Engineer: The surface this nanobody covers on bacterial ribonuclease VapC is a patch of helix and loop, mixing hydrophobic and charged side chains.

The target is MTEYLLDTNIWIGLARGEAGLQKRLQGLRVSQVHCCSVVRGELEFGARKSQRVEANLSGFARLLAPFDSAPFDDGAAARYGVIRAVLEAAGTPIGANDLMIAAVALARDWVVVSRNAREFIRVPGLRVEVW

The starting binder is QVQLQESGGGLVQAGDSLRLSCTTSGSDFSKYGFGWFRQAPGEEREFGASINVFGTTNYADSVKGRFTISRDNAKNTVYLQMNSLKAEDTAVYYCAADGTVSTETPGSYAYWGQGTQVTVSS

Co-folded model of the target and the binder:
């Protein structure tokens, strides 16, 4: 069974009720769909910068409740080191948070899902889908 | 491993309202989507309403505007508010659950309650 790690912009789209995103998830088991702690951190930051902090925090909490959230653990840290070394040697670095998200996905053999794969496609061995 | 129990059925007059409840046990309620189905005597079980893990709802045309499905994750309960009831709404009503993010058909639901009778007299 293919398992998916949804990037921050996908969760934001789901919070807005975008029908195309829910359709993409149609038929998947809840257990095939993942968040991670880095993505949760980005959602927390976005909510705390917004004009509706409490409402957005509550909305994300409800949205994320069904889904597991993977930590940035030592397995992810090992993948992070490899990826970062490769990308820096190639002169094509990516954003620090995207690098950590990619590392979590690689450690778990998950597909990263994003609205914009521009940085993620630079990561060797990472499977990426744009929804 | 989720168990479902419907309640709130009964005999009502046409035009009345009734609220059905479906309580769950045995598993994490938030990880399930839910549906209400109904079966009149001699007919196949038909879709009424669904609510997915995101709270997005869907309704059969025959009940749109009259029925409202909702979920209360804190109480592990799914509700079906039925307004403007008609004789044609007479049926056994079933609650169903599945671990799929979103589903639209009865064949997709893994768990079913035993049903509660709703009878609407003219």
């Amino acid at each position: 069974m293919t398992e998916y790690l949804l990037d921050t912009n996908i969760w934001i789209g789901l919070a807005r009720g975008e029908a195309g995103l829910q359709k993409r998830l149609q038929g998947l088991r809840v257990s095939q769909v993942h968040c991670c702690s880095v993505v949760r951190g980005e959602l927390e930051f976005g909510a705390r910068k917004s004009q509706r902090v409490e409402a957005n925090l509550s909305g994300f909490a409800r949205l994320l409740a069904p889904f597991d959230s993977a930590p940035f653990d030592d397995g992810a840290a090992a993948r992070y080191g490899v990826i970062r070394a490769v990308l820096e040697a190639a002169g094509t670095p990516i954003g620090a948070n995207d690098l950590m998200i990619a590392a979590v996905a690689l450690a778990r053999d998950w597909v990263v899902v994003s609205r914009n794969a521009r940085e993620f496609i630079r990561v060797p061995g990472l499977r990426v889908e744009v929804w | 491993q989720v168990q479902l129990q419907e309640s709130g059925g009964g005999l009502v007059q046409a035009g009345d309202s009734l609220r059905l409840s479906c309580t769950t046990s045995g598993s994490d309620f938030s990880k399930y989507g839910f549906g209400w189905f109904r079966q009149a005597p001699g007919e196949e079980r038909e879709f009424g309403a669904s609510i997915n893990v995101f709270g997005t709802t869907n309704y059969a045309d025959s009940v749109k505007g009259r029925f409202t499905i909702s979920r209360d994750n804190a109480k592990n309960t799914v509700y079906l508010q039925m307004n403007s009831l008609k004789a044609e709404d007479t049926a056994v009503y079933y609650c169903a659950a599945d671990g799929t993010v979103s589903t639209e058909t009865p064949g997709s639901y893994a768990y079913w309650g035993q049903g509660t009778q709703v009878t609407v007299s003219s």

Analyst: All structures and binding effects here are computed, not measured in a laboratory. Numbering is sequential along each chain, without an antibody scheme. The binder's CDR1 and CDR2 meet the target around Pro66, while CDR3 follows target residues 25 to 30. Each step makes substitutions in the incumbent, the best binder so far.

Engineer: The first step is S30R and V101I. In CDR1, Ser30 grazes the target's Ala65 and Pro66. In CDR3, Val101 rests against target Leu25 and Val30 and hydrogen-bonds to the Leu28 backbone. Would this hurt the binder's grip?

Analyst: No, predicted binding holds steady, so the incumbent stays. Arg30 hydrogen-bonds to the Ala65 backbone and Ile101 reaches target Phe67, but losses elsewhere, including binder Asn52's bond to Gln22, may offset that.

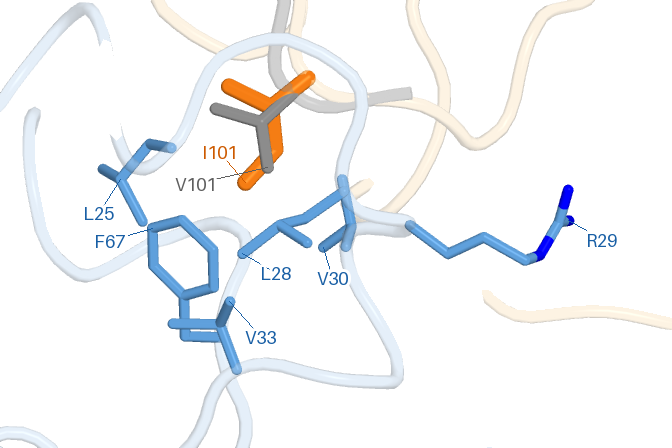
V101I beside target Leu25, Val30 and Phe67, with the old side chain gray, the new one orange and target residues blue. These views use one predicted model apiece and draw its polar contacts as dashes; the discussion ignores those that don't recur across predictions.

Engineer: Next are E104T and T105A in CDR3. Glu104 brushes target Gln26, and Thr105 has no lasting contact. Is this a worse binder?

Analyst: No, it is predicted to bind better and becomes the incumbent. Neither new residue holds onto the target, so contacts don't explain the gain.

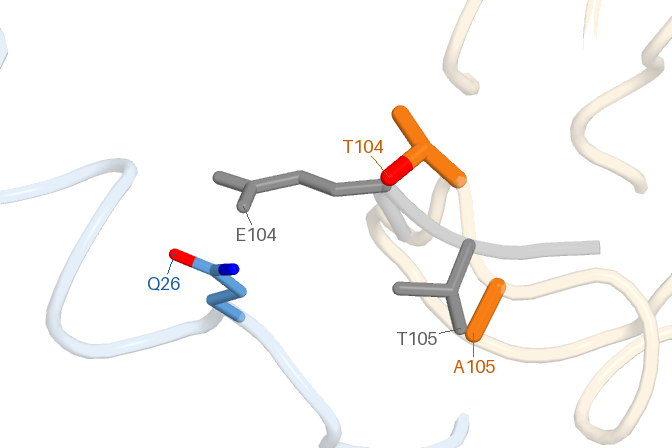
E104T and T105A near target Gln26.

Engineer: Now S30D, K31S, V53I and S102Y. Ser30 grazes target Ala65 and Pro66, and Ser102 skims Gln26 and Gly27. Lys31 and CDR2's Val53 lean on Pro66, with Lys31 also salt-bridging to Asp68. I only have budget for improvements. Does this qualify?

Analyst: It doesn't; predicted binding drops sharply, with no reliable placement. Removing a positive charge and adding a negative one near target Asp68 may contribute.

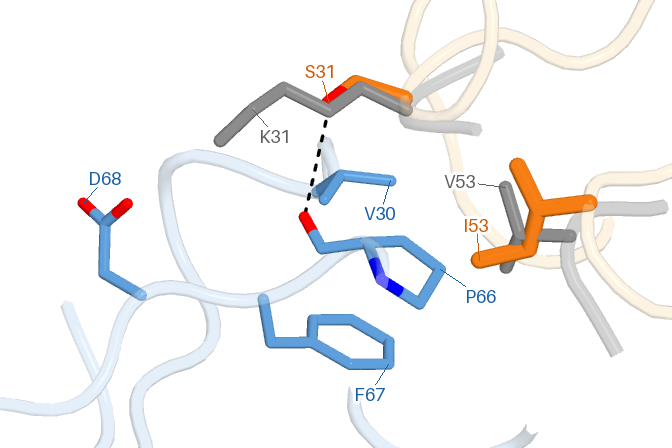
V53I and K31S with target Val30, Pro66 and Asp68.

Engineer: Take F29I and T100A. The binder's Phe29 has no stable contact, and Thr100 lies against target Gly27. Which binds more tightly, variant or incumbent?

Analyst: The incumbent, by prediction. Ala100 only brushes target Leu28, Arg29 and Val30. Ile29 stays off the target, though losing the aromatic ring might unsettle CDR1.

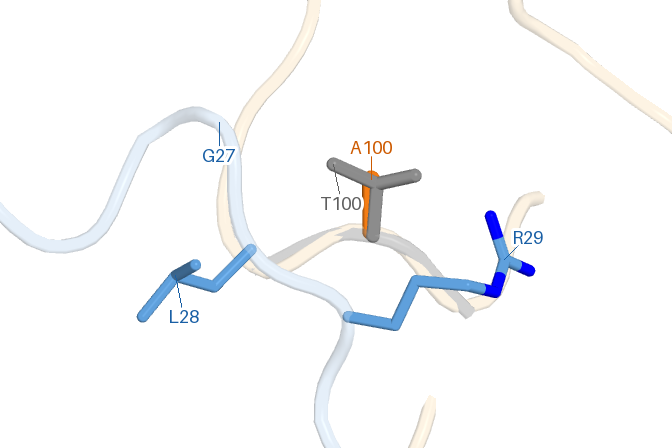
T100A beside target Gly27, Leu28 and Arg29.

Engineer: Then G99L and V101M in CDR3. Gly99 and Val101 bond backbone to backbone with target Val30 and Leu28 respectively, and Val101 meets Leu25 and Val30. Stronger or weaker?

Analyst: Much weaker in the prediction, with no trustworthy pose. Backbone pairing needs a close approach, which a side chain at 99 could obstruct.

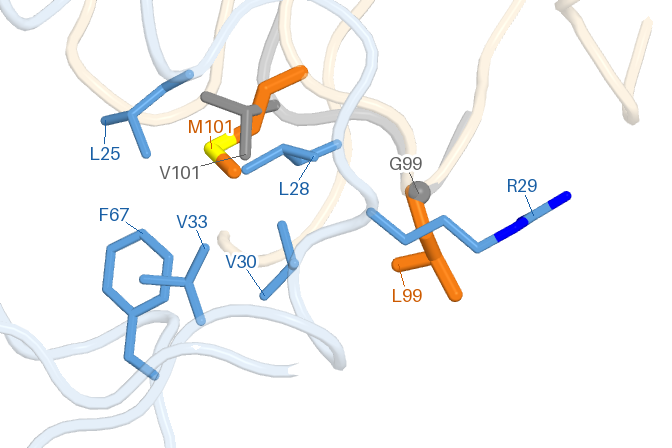
V101M and G99L with target Leu25, Leu28 and Val30.

Engineer: Consider K31W, N52H, V53W and F54H. Lys31 pairs with target Asp68, Asn52 bonds to Gln22, and Lys31 and Val53 touch Pro66. Phe54 nestles among Leu14, Gln22, Leu25, Leu63 and Phe67. Should it keep, gain or lose binding?

Analyst: It is expected to lose a great deal, and its placement is uncertain. Plausibly the tryptophans crowd the site, the salt bridge is missed, and histidine is too polar for that hydrophobic hollow.

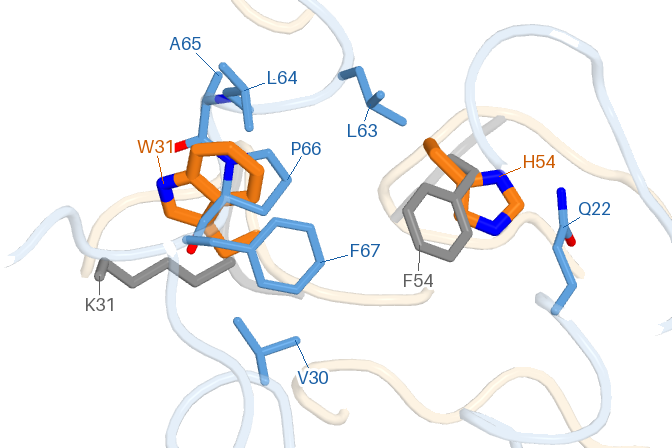
K31W and F54H laid onto the earlier pose, with target Leu63, Pro66 and Phe67.

Engineer: What about T100A with S102G? Thr100 lies against target Gly27, and Ser102 skims Gln26 and Gly27. Would the grip suffer?

Analyst: No, it is predicted to improve, and both carry forward. Gly102 forms a backbone hydrogen bond with target Gln26, Ala100 touches only lightly, and Val101 gains contact with Gln26, Leu28 and Arg29, although CDR2 lets go of Gln22 and Leu14. Glycine's flexibility may let CDR3 settle closer.

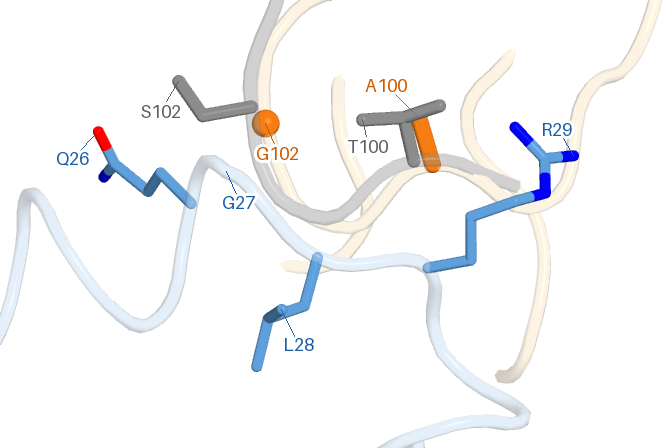
T100A and S102G along target Gln26 to Arg29.

Engineer: Next come V53I, F54I, D98T and G99A. Val53 touches target Pro66, and Phe54 fits against Leu25, Leu63 and Phe67. In CDR3, Asp98 salt-bridges to Arg29 and Gly99 bonds to the Val30 backbone. Is this worse?

Analyst: Yes, far worse by prediction, with no dependable pose. An aromatic ring, a charge and a glycine go together, so any of them could be responsible.

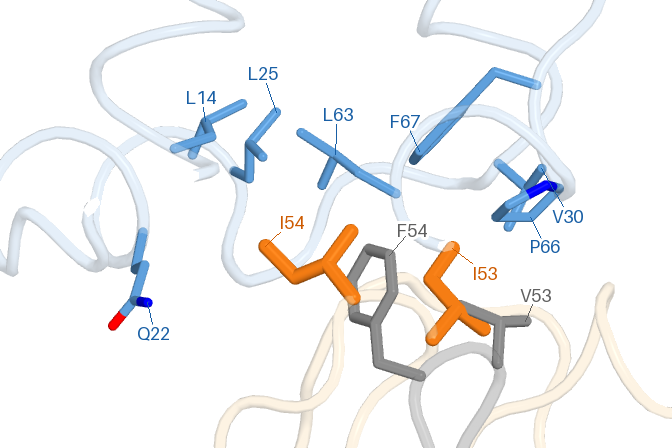
F54I and V53I with target Leu25, Leu63, Pro66 and Phe67.

Engineer: Now S30R, N52S, V101I and T104I. Ser30 currently bonds to the target's Ala65 backbone, while Asn52 and Thr104 have no regular partner. Val101 contacts target Leu25, Gln26, Leu28, Arg29, Val30 and Phe67. Is this worth my budget?

Analyst: It is; predicted binding rises, and all four join the incumbent. Arg30 rests against Ala65, Ile101 keeps valine's partners, Ser52 and Ile104 stay clear, and Phe54 adds target Pro66. Isoleucine may fill its site better, but S30R with V101I was neutral earlier, so the credit is unclear.

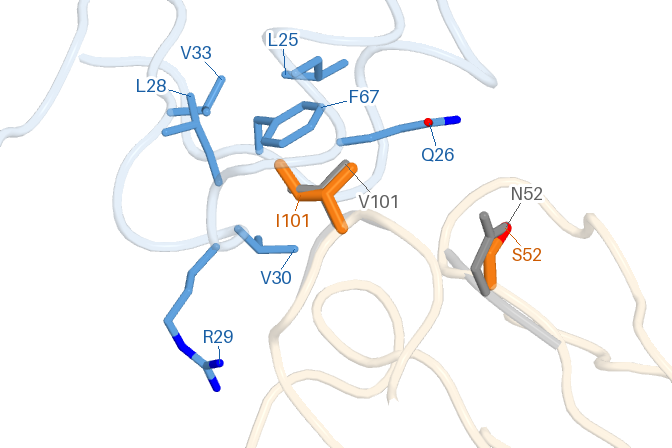
V101I and N52S, with target Leu25, Val30 and Phe67.

Engineer: Take G99Q and I101W. Gly99 pairs with the target's Val30 backbone, and Ile101 pairs with Leu28's while sitting among Leu25, Val30 and Phe67. Which binds more tightly?

Analyst: The incumbent, by a wide predicted margin. The variant finds no convincing pose, perhaps because both substitutions add bulk where the chains lie close.

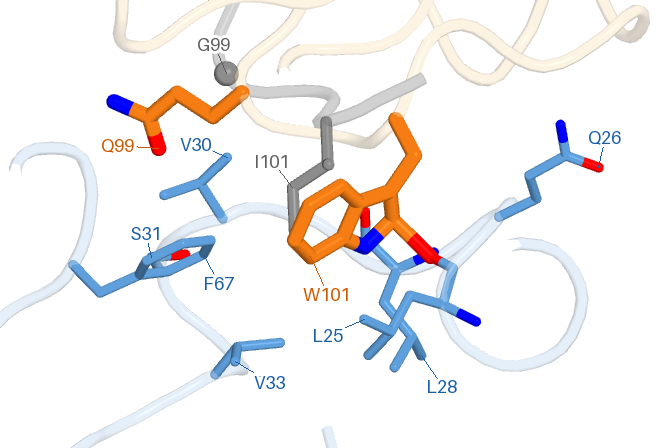
I101W and G99Q with target Leu25, Val30 and Phe67.

Engineer: Then V53I, D98L, G99S and I101L. The old residues supply the contact with target Pro66, the Arg29 salt bridge, and the backbone bonds to Val30 and Leu28. Stronger or weaker?

Analyst: Far weaker, the prediction says, and no pose is credible. Leucine cannot pair with arginine's charge, and even serine may crowd position 99. The milder substitutions can't be judged separately.

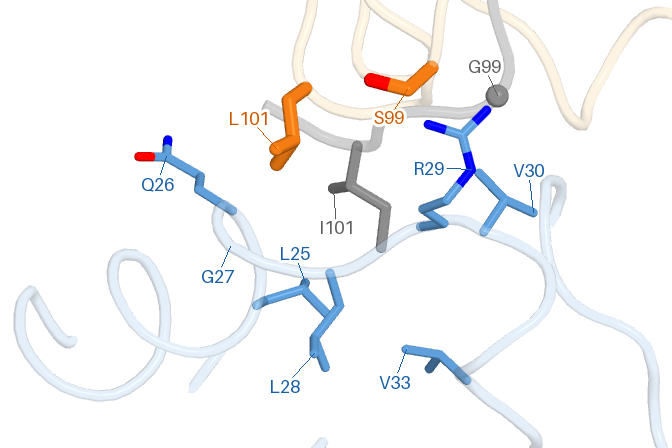
I101L and G99S laid onto the earlier pose, with target Leu25, Leu28 and Val30.

Engineer: Consider T56I and N58T in CDR2, where neither old residue now engages the target. Keep, gain or lose?

Analyst: It is expected to keep its binding, and the incumbent stays. The new residues also stay clear, suggesting these positions lie outside the working interface.

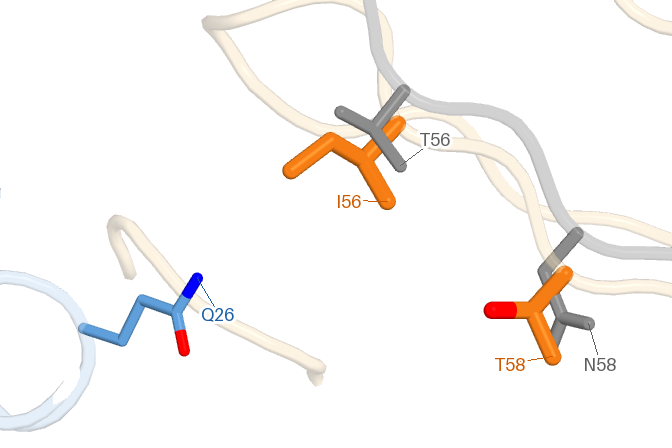
T56I and N58T with target Gln26.

Engineer: And T56I with P106S in CDR3? Pro106, like Thr56, has no lasting contact. Would that hurt?

Analyst: No, modelled binding is about level, so neither is adopted. Ser106 stays away, and Ile56 just grazes target Gln26, apparently too lightly to matter.

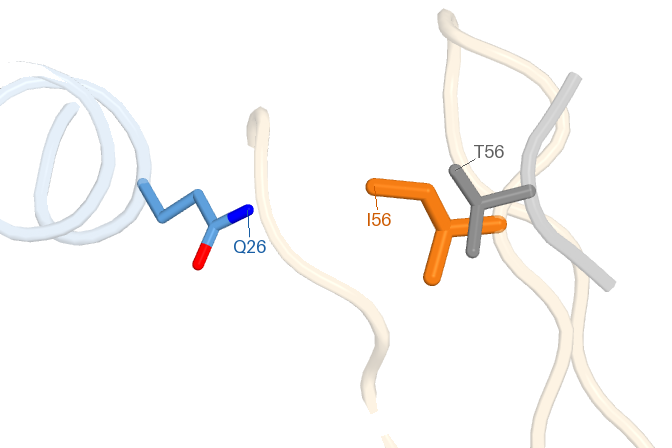
T56I near target Gln26.

Engineer: Next, K31R and D98I. Lys31 leans on target Val30 and salt-bridges to Asp68, while Asp98 pairs with Arg29. Is this worse?

Analyst: Yes, predicted binding is far worse, with no secure placement. Arginine keeps the positive charge, so I suspect the lost aspartate, though arginine's shape could also interfere.

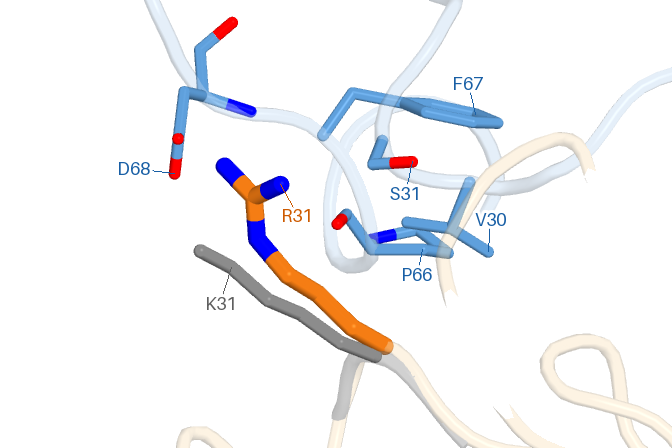
K31R laid onto the earlier pose, with target Val30, Pro66 and Asp68.

Engineer: Now G33A in CDR1 and N58T. Neither binder residue has a consistent contact. Does this qualify as an improvement?

Analyst: It doesn't; predicted binding is flat, and the incumbent remains. Both replacements stay off the target, and the added methyl at 33 seems tolerated.

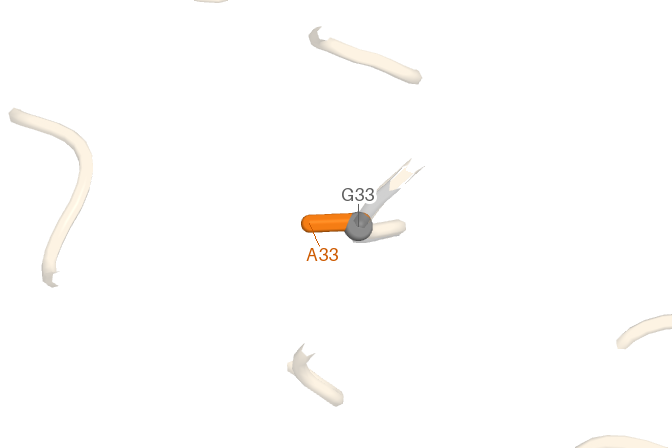
G33A, with no target residue close enough to draw.

Engineer: Take R30F and A100L. The binder's Arg30 rests against target Ala65, and Ala100 brushes Leu28 and Arg29. Which binds more tightly?

Analyst: The prediction favors the incumbent. Phe30 merely grazes Ala65 and Pro66, and Leu100 skims Gln26 through Arg29, so the added hydrophobic surface seems to find nowhere to bury itself.

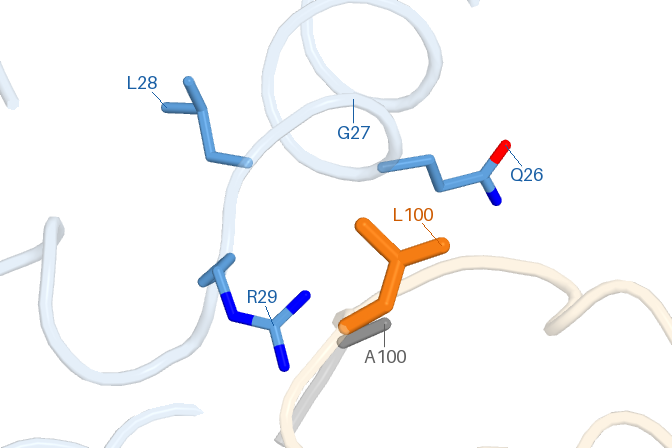
A100L along target Gln26 to Arg29.

Engineer: Then G99R and I101P. Gly99 and Ile101 make the backbone bonds to target Val30 and Leu28, and Ile101 reaches Leu25 and Phe67. Stronger or weaker?

Analyst: Much weaker as modelled, without a believable pose. Proline has no backbone NH to donate and arginine is bulky, so either might disrupt the pairing.

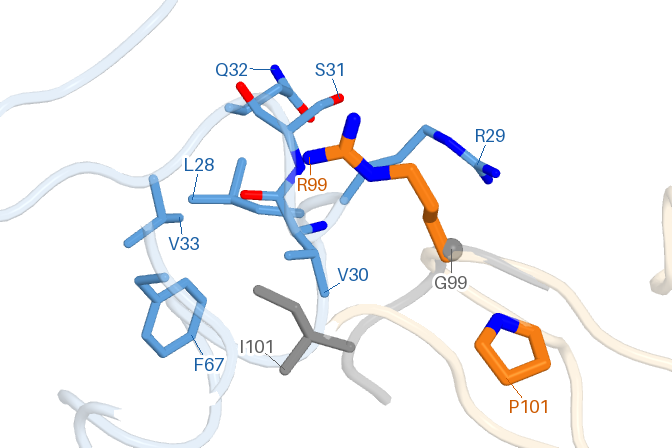
I101P and G99R laid onto the earlier pose, with target Leu28, Arg29 and Val30.

Engineer: Consider A100L with G102S. Ala100 brushes target Leu28 and Arg29, and Gly102 bonds to the Gln26 backbone. Keep, gain or lose?

Analyst: It is expected to lose heavily. Leu100 presses against Gly27 and Arg29, but Ser102 lacks the backbone bond, Ile101 loses Gln26, and Phe54 loses Pro66. The larger side chains may push CDR3 out of position.

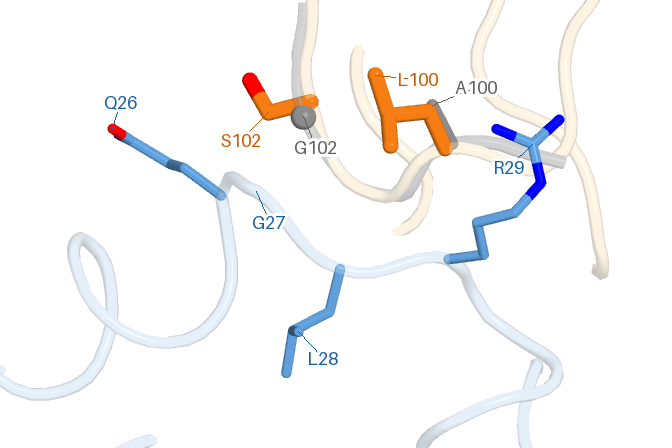
A100L and G102S along target Gln26 to Arg29.

Engineer: Which design is best overall?

Analyst: The incumbent from the ninth step, carrying S30R, N52S, T100A, V101I, S102G, E104I and T105A. It is predicted to bind far better than the start, with a confidently modelled interface.

Its sequence is QVQLQESGGGLVQAGDSLRLSCTTSGSDFRKYGFGWFRQAPGEEREFGASISVFGTTNYADSVKGRFTISRDNAKNTVYLQMNSLKAEDTAVYYCAADGAIGTIAPGSYAYWGQGTQVTVSS

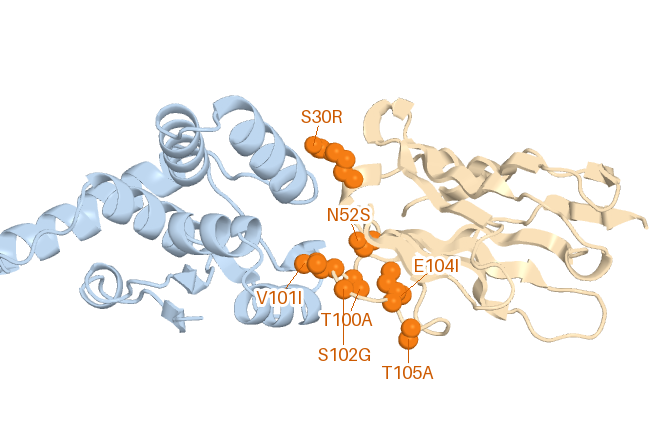
The final complex, with the target pale blue, the binder pale orange and side chains that differ from the start as orange spheres.

Engineer: What does this target want from a binder?

Analyst: The predictions favor a CDR3 lying backbone to backbone with the target: Gly99 with Val30, position 101 with Leu28, and Gly102 with Gln26. That suits a small residue at 100 and isoleucine or valine at 101, facing target Leu25, Val30 and Phe67. They also favor the binder's aromatic Phe54 against Leu25, Leu63 and Phe67, its compact Val53 against Pro66, and its Arg30 beside Ala65. Complementary charges flank this core, binder Lys31 with target Asp68 and binder Asp98 with target Arg29.

Avoid a side chain at 99, bulk at 100 to 102, proline at 101, and losing either salt bridge or the ring at 54. Substitutions tried at 33, 56, 58 and 106 make little predicted difference. Because substitutions always come in groups here, each single-position preference remains an inference.